Researcher: The target is the bacterial ribosomal silencing factor RsfS: MSDRQTPRPRPPRPQSVEDLAKLCAAAALQKKAQDLIVLDVGQLAGYADYFIIATGRSTRQAQAIAENVARVCKKAGRPPMGEEGLREGRWALLDFGDVVVHVFYEPVRVFYDLESLWGDAPRLEFDPQELTAALPPEAESSPGAIVWDD

The starting design is a 94-residue minibinder: SVKPVLFLTKMALRRLKSIAMDPEVIELIDEALEKLKEFREAVENGGNNLEEILEEIQEIVEEIKKKFPGVKLEIVEVLLKIIQKFVEEEKAAQ

Folding the sequences together gives this model.
Amino acid sequence: MSDRQTPRPRPPRPQSVEDLAKLCAAAALQKKAQDLIVLDVGQLAGYADYFIIATGRSTRQAQAIAENVARVCKKAGRPPMGEEGLREGRWALLDFGDVVVHVFYEPVRVFYDLESLWGDAPRLEFDPQELTAALPPEAESSPGAIVWDD
Amino acid sequence: SVKPVLFLTKMALRRLKSIAMDPEVIELIDEALEKLKEFREAVENGGNNLEEILEEIQEIVEEIKKKFPGVKLEIVEVLLKIIQKFVEEEKAAQ
């Protein structure tokens, strides 16, 4: 009998839009996203309540960040409703409805300067270490996979 | 690539459509969505009419804004400014 694997704890299903935003942020930080901000855009759009904007140092890291956000949220019962640009890793977008996640390769973030267009939007504050501590450890990959940290 | 902002613009317009009560608003949003699709196709095919298509989308959004001030267009307007930046960059690269 080899069902000795302790089930990995799933991230809790988010109970509010803010909890979903925090879950997305935590998943991005788990892959070492830089310059992560959460913008409260609910008064501006009527479409989404939060934009999350984060940066990868390379297109590969940006892809990994976005894929981890999607994976974590899917395991929590909140798969994205739409995805764009993940494979290229220059501007990856994940649409969760009330939350939209943007993961940029750094030069692309500077070029578009997305957050300045909503410069007066309030920012949700959070403790990055507390958020990531609430997630299960990163999933171990297939045999032979390599975890890249710098 | 400009495709993520086109996707977000499409979703914002679809959301506005889903809550719209006035048939004229719905029709104008559908026209904007069709022009946005045309824009995306032109990007993919290397078209040289991106600025013209964007202006048409902007005109439709302005019409909604003027005739139906209760429609919340702020995020769409911001997204169109981002698309404008892309169009300007494409022209500079040619």

Where do they meet?

Modeller: Binder helix 1 lies against target Tyr47, Phe51, Glu84, Trp91, Leu93 and Asp95, while helix 4 covers target Tyr112, Leu117 and Trp118. All structures and outcomes here are computed, not measured.

Researcher: Each variant builds on the best design so far, the template. What about p.Val78Leu + p.Phe86Lys in helix 4? Val78 rests on target Leu117, and Phe86 grazes target Tyr112.

Modeller: Predicted binding is weaker. No reliable pose emerges, so contacts cannot explain why.

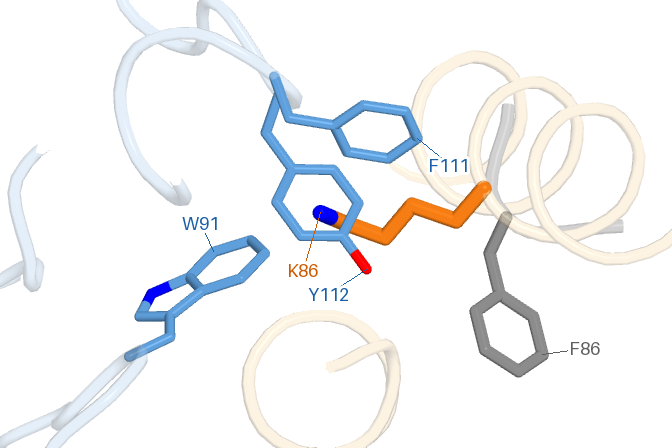
The p.Phe86Lys edit, overlaid on the template's pose near target Trp91, Phe111 and Tyr112, with the old side chain gray, the new orange and target residues blue. Here and below, any dashes link polar atoms that lie close in one sampled model; the description keeps to bonds found in a majority of the models.

Researcher: And p.Pro4Lys + p.Val78Ile? Pro4, in helix 1, touches target Trp91 and Leu93; Val78 meets target Leu117.

Modeller: Computed binding goes down. The binder's placement is uncertain, and neither edit can be singled out.

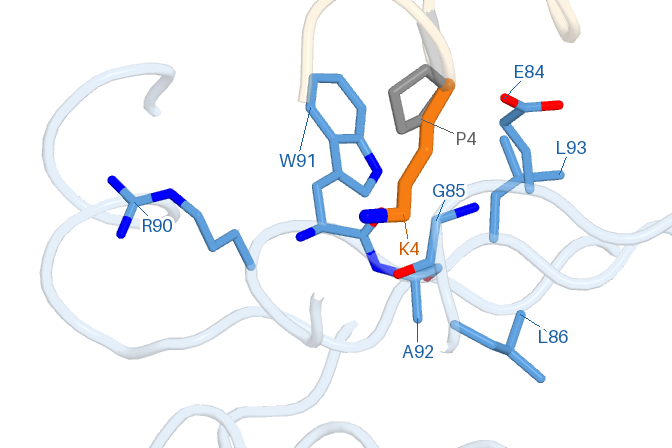
The p.Pro4Lys edit, overlaid on the template's pose near target Glu84, Trp91 and Leu93.

Researcher: What of p.Lys3Gly + p.Arg15Tyr in helix 1? Lys3 contacts target Glu84, and Arg15 skims target Gly46.

Modeller: Predicted binding is stronger, and both edits enter the template. Gly3 hardly reaches Glu84, while Tyr15 lies on target Ala45 and Gly46. A flat ring may suit these small residues, though either edit could be responsible.

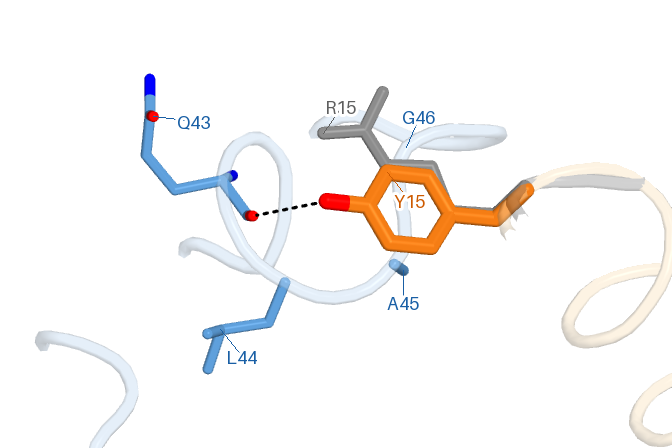
The p.Arg15Tyr edit beside target Ala45 and Gly46, with the old binder overlaid on the new pose.

Researcher: How about p.Pro4Ala + p.Ile82Val? Pro4 now touches target Glu84, Trp91 and Leu93; Ile82, in helix 4, meets target Tyr112.

Modeller: A predicted loss. Ala4 no longer reaches Glu84, while Val82 adds target Trp91. Both side chains shrink, possibly loosening the fit.

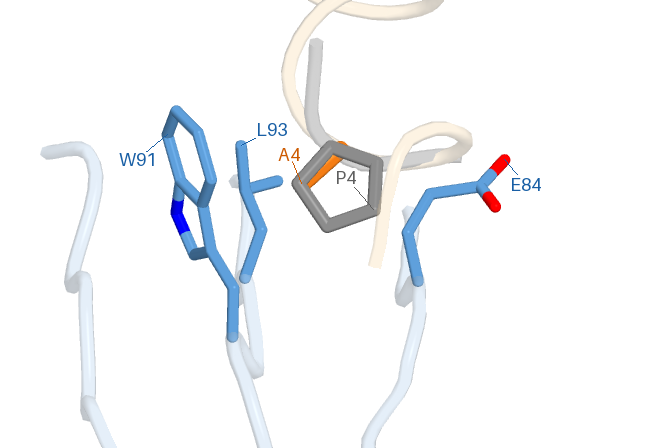
The p.Pro4Ala edit near target Glu84, Trp91 and Leu93.

Researcher: And p.Ile75Val, where helix 4 leans on target Trp118?

Modeller: It is predicted to be tolerated, but is not kept. Val75 touches target Leu44 and Trp118, so isoleucine's extra carbon seems dispensable.

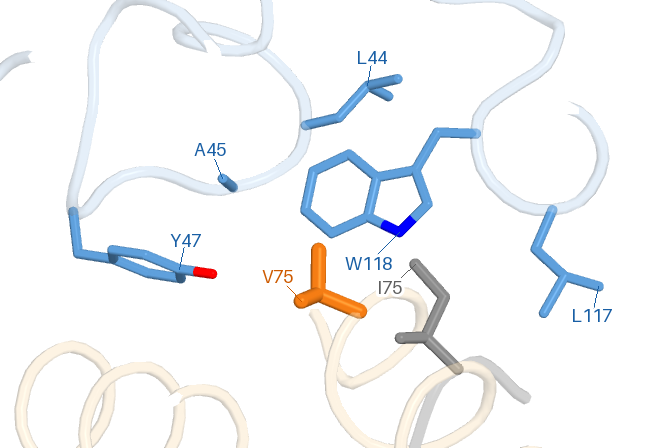
The p.Ile75Val edit near target Leu44 and Trp118.

Researcher: What about p.Val78Gly, at the contact with target Leu117?

Modeller: A large predicted gain, and it becomes the template. Gly78 only brushes Leu117, but binder Leu79 now contacts it, and binder Lys85 hydrogen-bonds to the backbone of target Phe111. Removing the side chain probably lets helix 4 seat better.

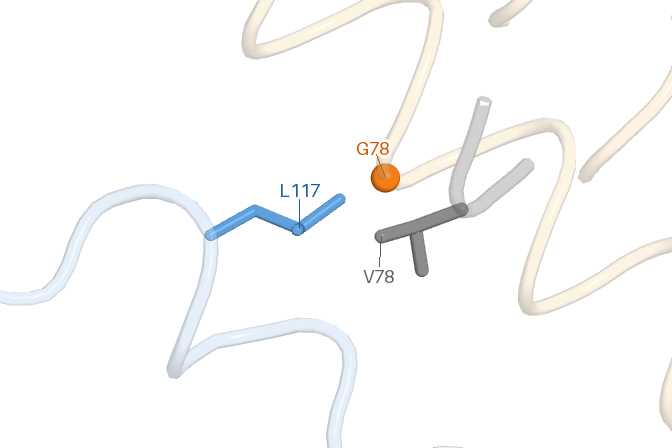
The p.Val78Gly edit opposite target Leu117.

Researcher: And p.Ser1Gln + p.Leu8Phe? The backbone of N-terminal Ser1 hydrogen-bonds to target Glu88; Leu8, in helix 1, nestles among target Phe51, Trp91, Leu93, His102 and Leu114.

Modeller: Computed binding goes down sharply. Gln1 loses that bond, and Phe8 trades target Trp91 and Leu114 for Tyr47 and Val100. The ring may be too bulky for leucine's niche, though its effect is not isolated.

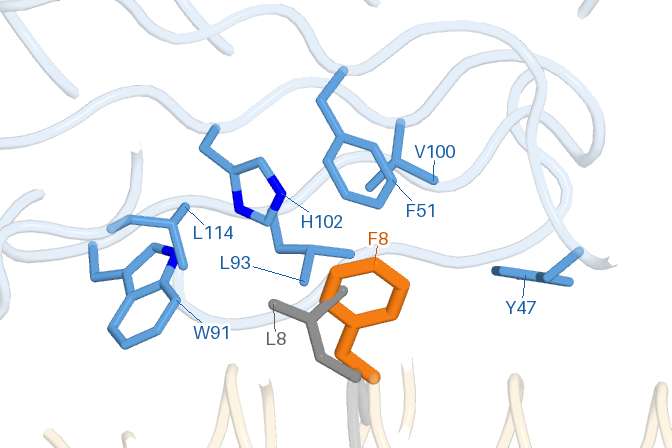
The p.Leu8Phe edit among target Tyr47, Phe51, Leu93 and His102.

Researcher: What of p.Tyr15Met + p.Ile75Phe? Tyr15 covers target Ala45, Gly46 and Tyr47; Ile75 touches target Leu117 and Trp118.

Modeller: The pair is predicted to impair binding. Met15 loses Ala45, while Phe75 contacts target Leu44, Ala45, Phe51 and Trp118. Binder Leu8 leaves target Trp91 and Leu114, suggesting disturbed packing along helix 1.

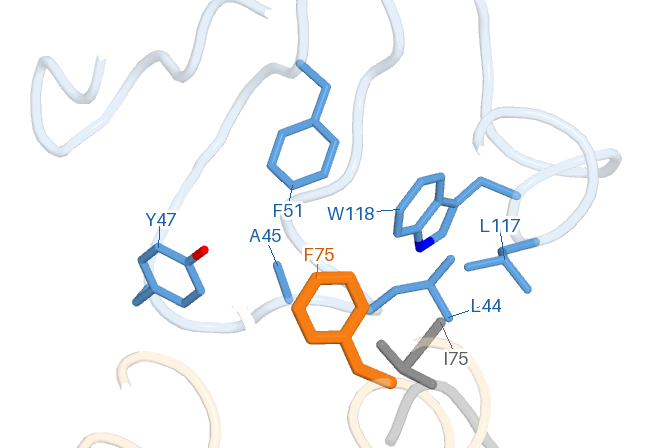
The p.Ile75Phe edit near target Leu44, Ala45, Phe51 and Trp118.

Researcher: And p.Ile82Ser? Ile82 now sits against target Trp91, Tyr112 and Leu114.

Modeller: Predicted binding is weaker. Ser82 retains only Tyr112; a small polar side chain probably leaves this hydrophobic patch underfilled.

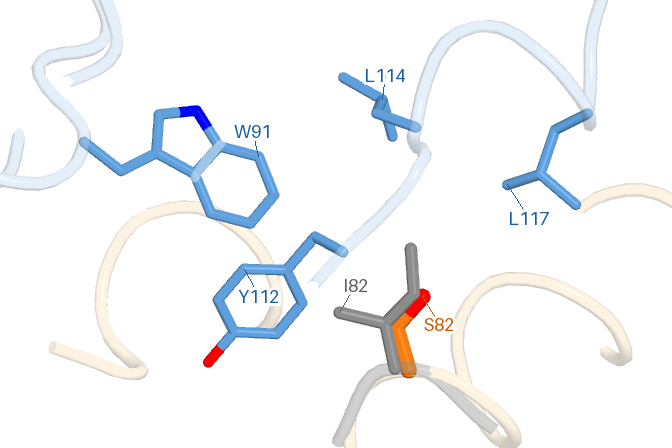
The p.Ile82Ser edit facing target Trp91, Tyr112 and Leu114.

Researcher: How about p.Phe7Ala + p.Ile82Leu? Phe7, in helix 1, touches target Leu93 and Asp95, and Ile82 occupies that same patch.

Modeller: Computed binding holds about level, so the template stands. Leu82 loses target Trp91, Ala7 meets target Glu84, and binder Met11 picks up Asp95, perhaps compensating for the missing ring.

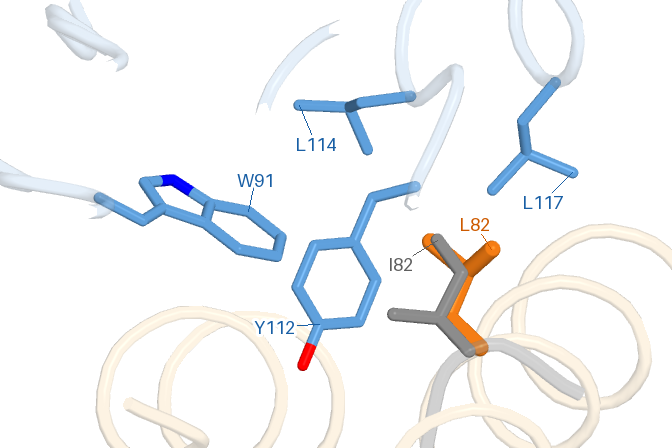
The p.Ile82Leu edit facing target Trp91, Tyr112 and Leu114.

Researcher: And p.Val5Pro + p.Lys85Leu? Val5, in helix 1, touches target Trp91; Lys85 lies along target Phe111 and Tyr112, making its hydrogen bond.

Modeller: Predicted binding is about the same, and neither is kept. Both new residues preserve the packing, but Leu85 cannot make the bond, which suggests it is not essential.

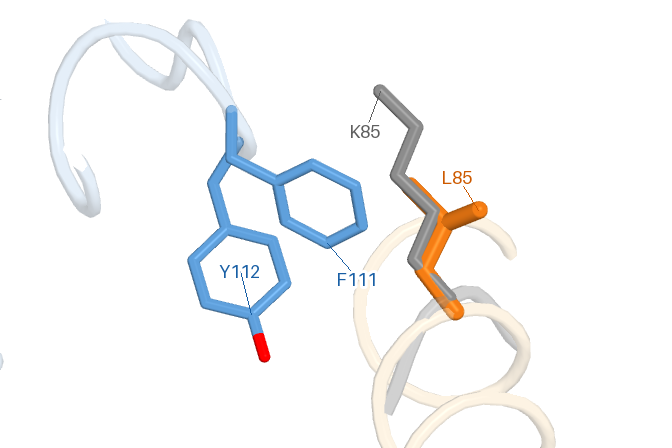
The p.Lys85Leu edit beside target Phe111 and Tyr112.

Researcher: What about p.Ile75Asn + p.Ile82Leu? Ile75 meets target Leu117 and Trp118; Ile82 meets target Trp91, Tyr112 and Leu114.

Modeller: They are predicted to be tolerated, leaving the template as it is. Asn75 keeps Trp118, and Leu82 exchanges Trp91 for Leu117. Position 75 apparently need not be hydrophobic.

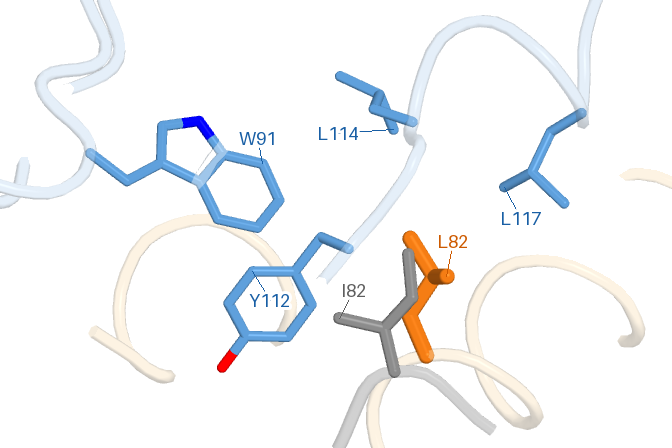
The p.Ile82Leu edit near target Tyr112, Leu114 and Leu117.

Researcher: And p.Ser1Glu + p.Ile75Met? Ser1 bonds to target Glu88, while Ile75 rests on target Leu117 and Trp118.

Modeller: A predicted loss, even though Glu1 forms a salt bridge with target Arg90 and a hydrogen bond to Tyr112. Met75 spreads over target Val41, Leu44, Gly46, Phe51 and Trp118. As with Phe75, binder Leu8 loses target Trp91 and Leu114, so bulk at 75 may shift the binder.

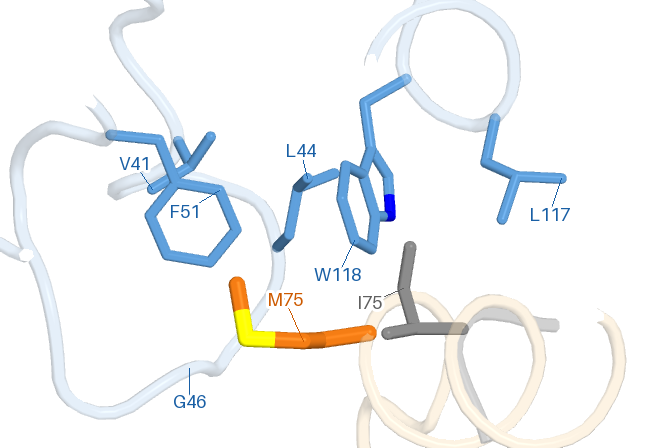
The p.Ile75Met edit among target Val41, Leu44, Phe51 and Trp118.

Researcher: What of p.Phe7Ile + p.Ala12Met in helix 1? Phe7 contacts target Leu93 and Asp95, and Ala12 grazes target Tyr47.

Modeller: Computed binding goes down. Ile7 touches target Glu84 and Leu93, while Met12 takes target Ala45 from binder Tyr15. Methionine may crowd that corner, but either edit could be the cause.

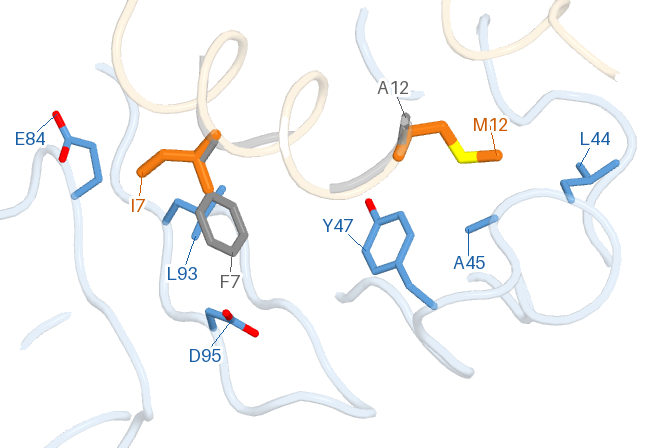
The p.Phe7Ile + p.Ala12Met edits near target Ala45, Tyr47, Glu84 and Leu93.

Researcher: And p.Ala12Gly + p.Gly78Leu? The old residues just brush target Tyr47 and Leu117, respectively.

Modeller: Predicted binding is far weaker. Gly12 makes no lasting contact, Leu78 presses on Leu117, and binder Ser1, Ile75 and Ile82 each lose a contact. Leucine probably props helix 4 away, and flexible glycine may also destabilize helix 1.

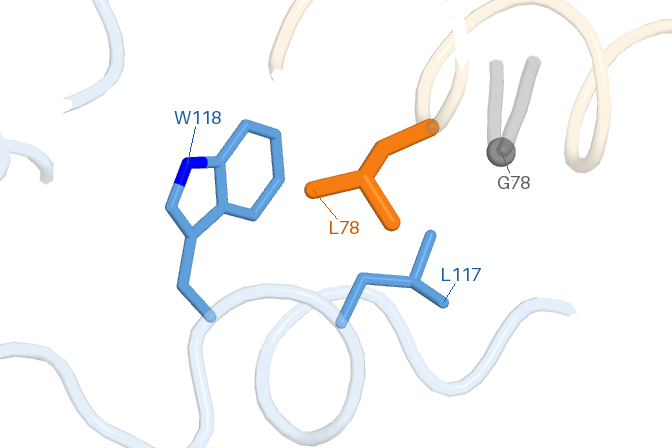
The p.Gly78Leu edit opposite target Leu117 and Trp118.

Researcher: How about p.Val5Gly + p.Ile75Asp? Val5 touches target Trp91, and Ile75 target Leu117 and Trp118.

Modeller: Computed binding goes up, and both join the template. Gly5 scarcely reaches Trp91, while Asp75 hydrogen-bonds to target Tyr47 and Trp118. Binder Ala12, Ile82 and Phe86 gain packing, although Leu8 and Tyr15 lose some. A carboxylate plausibly suits the tyrosine hydroxyl and tryptophan NH, but Gly5 may contribute too.

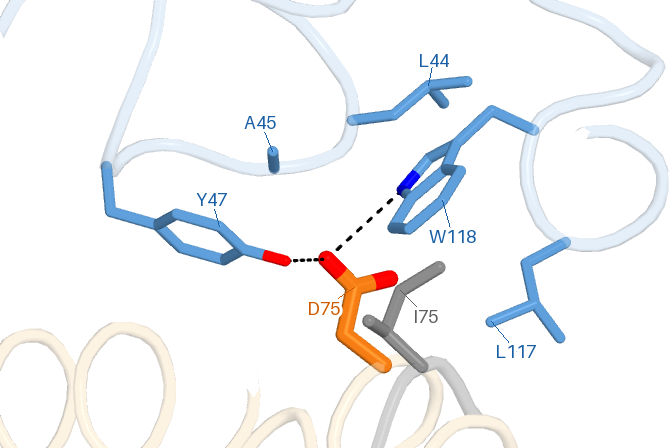
The p.Ile75Asp edit beside target Tyr47 and Trp118.

Researcher: And p.Gly3Ser + p.Ile82Val? Gly3 skims target Glu84; Ile82 now contacts target Trp91, Tyr112, Leu114 and Leu117.

Modeller: Predicted binding hardly moves, so the template stays. Ser3 hydrogen-bonds to Glu84, while Val82 loses Leu114 and Leu117. The effects may cancel, or both may be small.

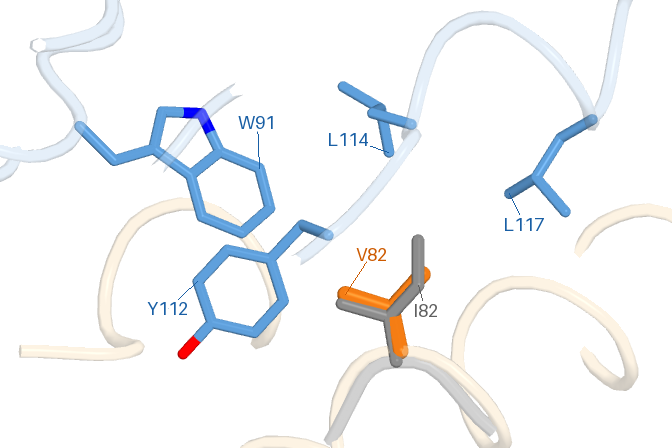
The p.Ile82Val edit facing target Trp91, Tyr112, Leu114 and Leu117.

Researcher: Which design is best overall?

Modeller: The one carrying p.Lys3Gly + p.Val5Gly + p.Arg15Tyr + p.Ile75Asp + p.Val78Gly, with far stronger predicted binding than the start: SVGPGLFLTKMALRYLKSIAMDPEVIELIDEALEKLKEFREAVENGGNNLEEILEEIQEIVEEIKKKFPGVKLEDVEGLLKIIQKFVEEEKAAQ

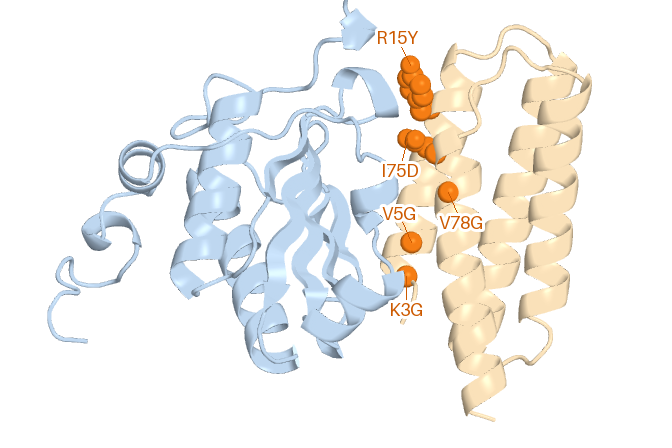
The whole final complex, with the target pale blue, the binder pale orange and side chains that differ from the start as orange spheres.

Researcher: What does this target want from a binder?

Modeller: On helix 1, the predictions favor Pro4 against target Trp91 and Leu93, Leu8 among target Leu93, His102 and Leu114, and Tyr15 over target Gly46 and Tyr47, though all three preferences rest on paired edits.

On helix 4, single edits support glycine at 78, with neighboring Leu79 covering target Leu117, and a hydrophobic side chain at 82, such as isoleucine, against target Trp91, Tyr112 and Leu114. Position 75 accepts compact residues, with aspartate in the best design bonding to target Tyr47 and Trp118. Lysine or leucine at 85 can cover target Phe111 and Tyr112.

The predictions argue against bulk at 78, serine at 82 and, less certainly, larger side chains at 8, 12 and 75. They favor letting both helices sit well over adding contacts at any one residue.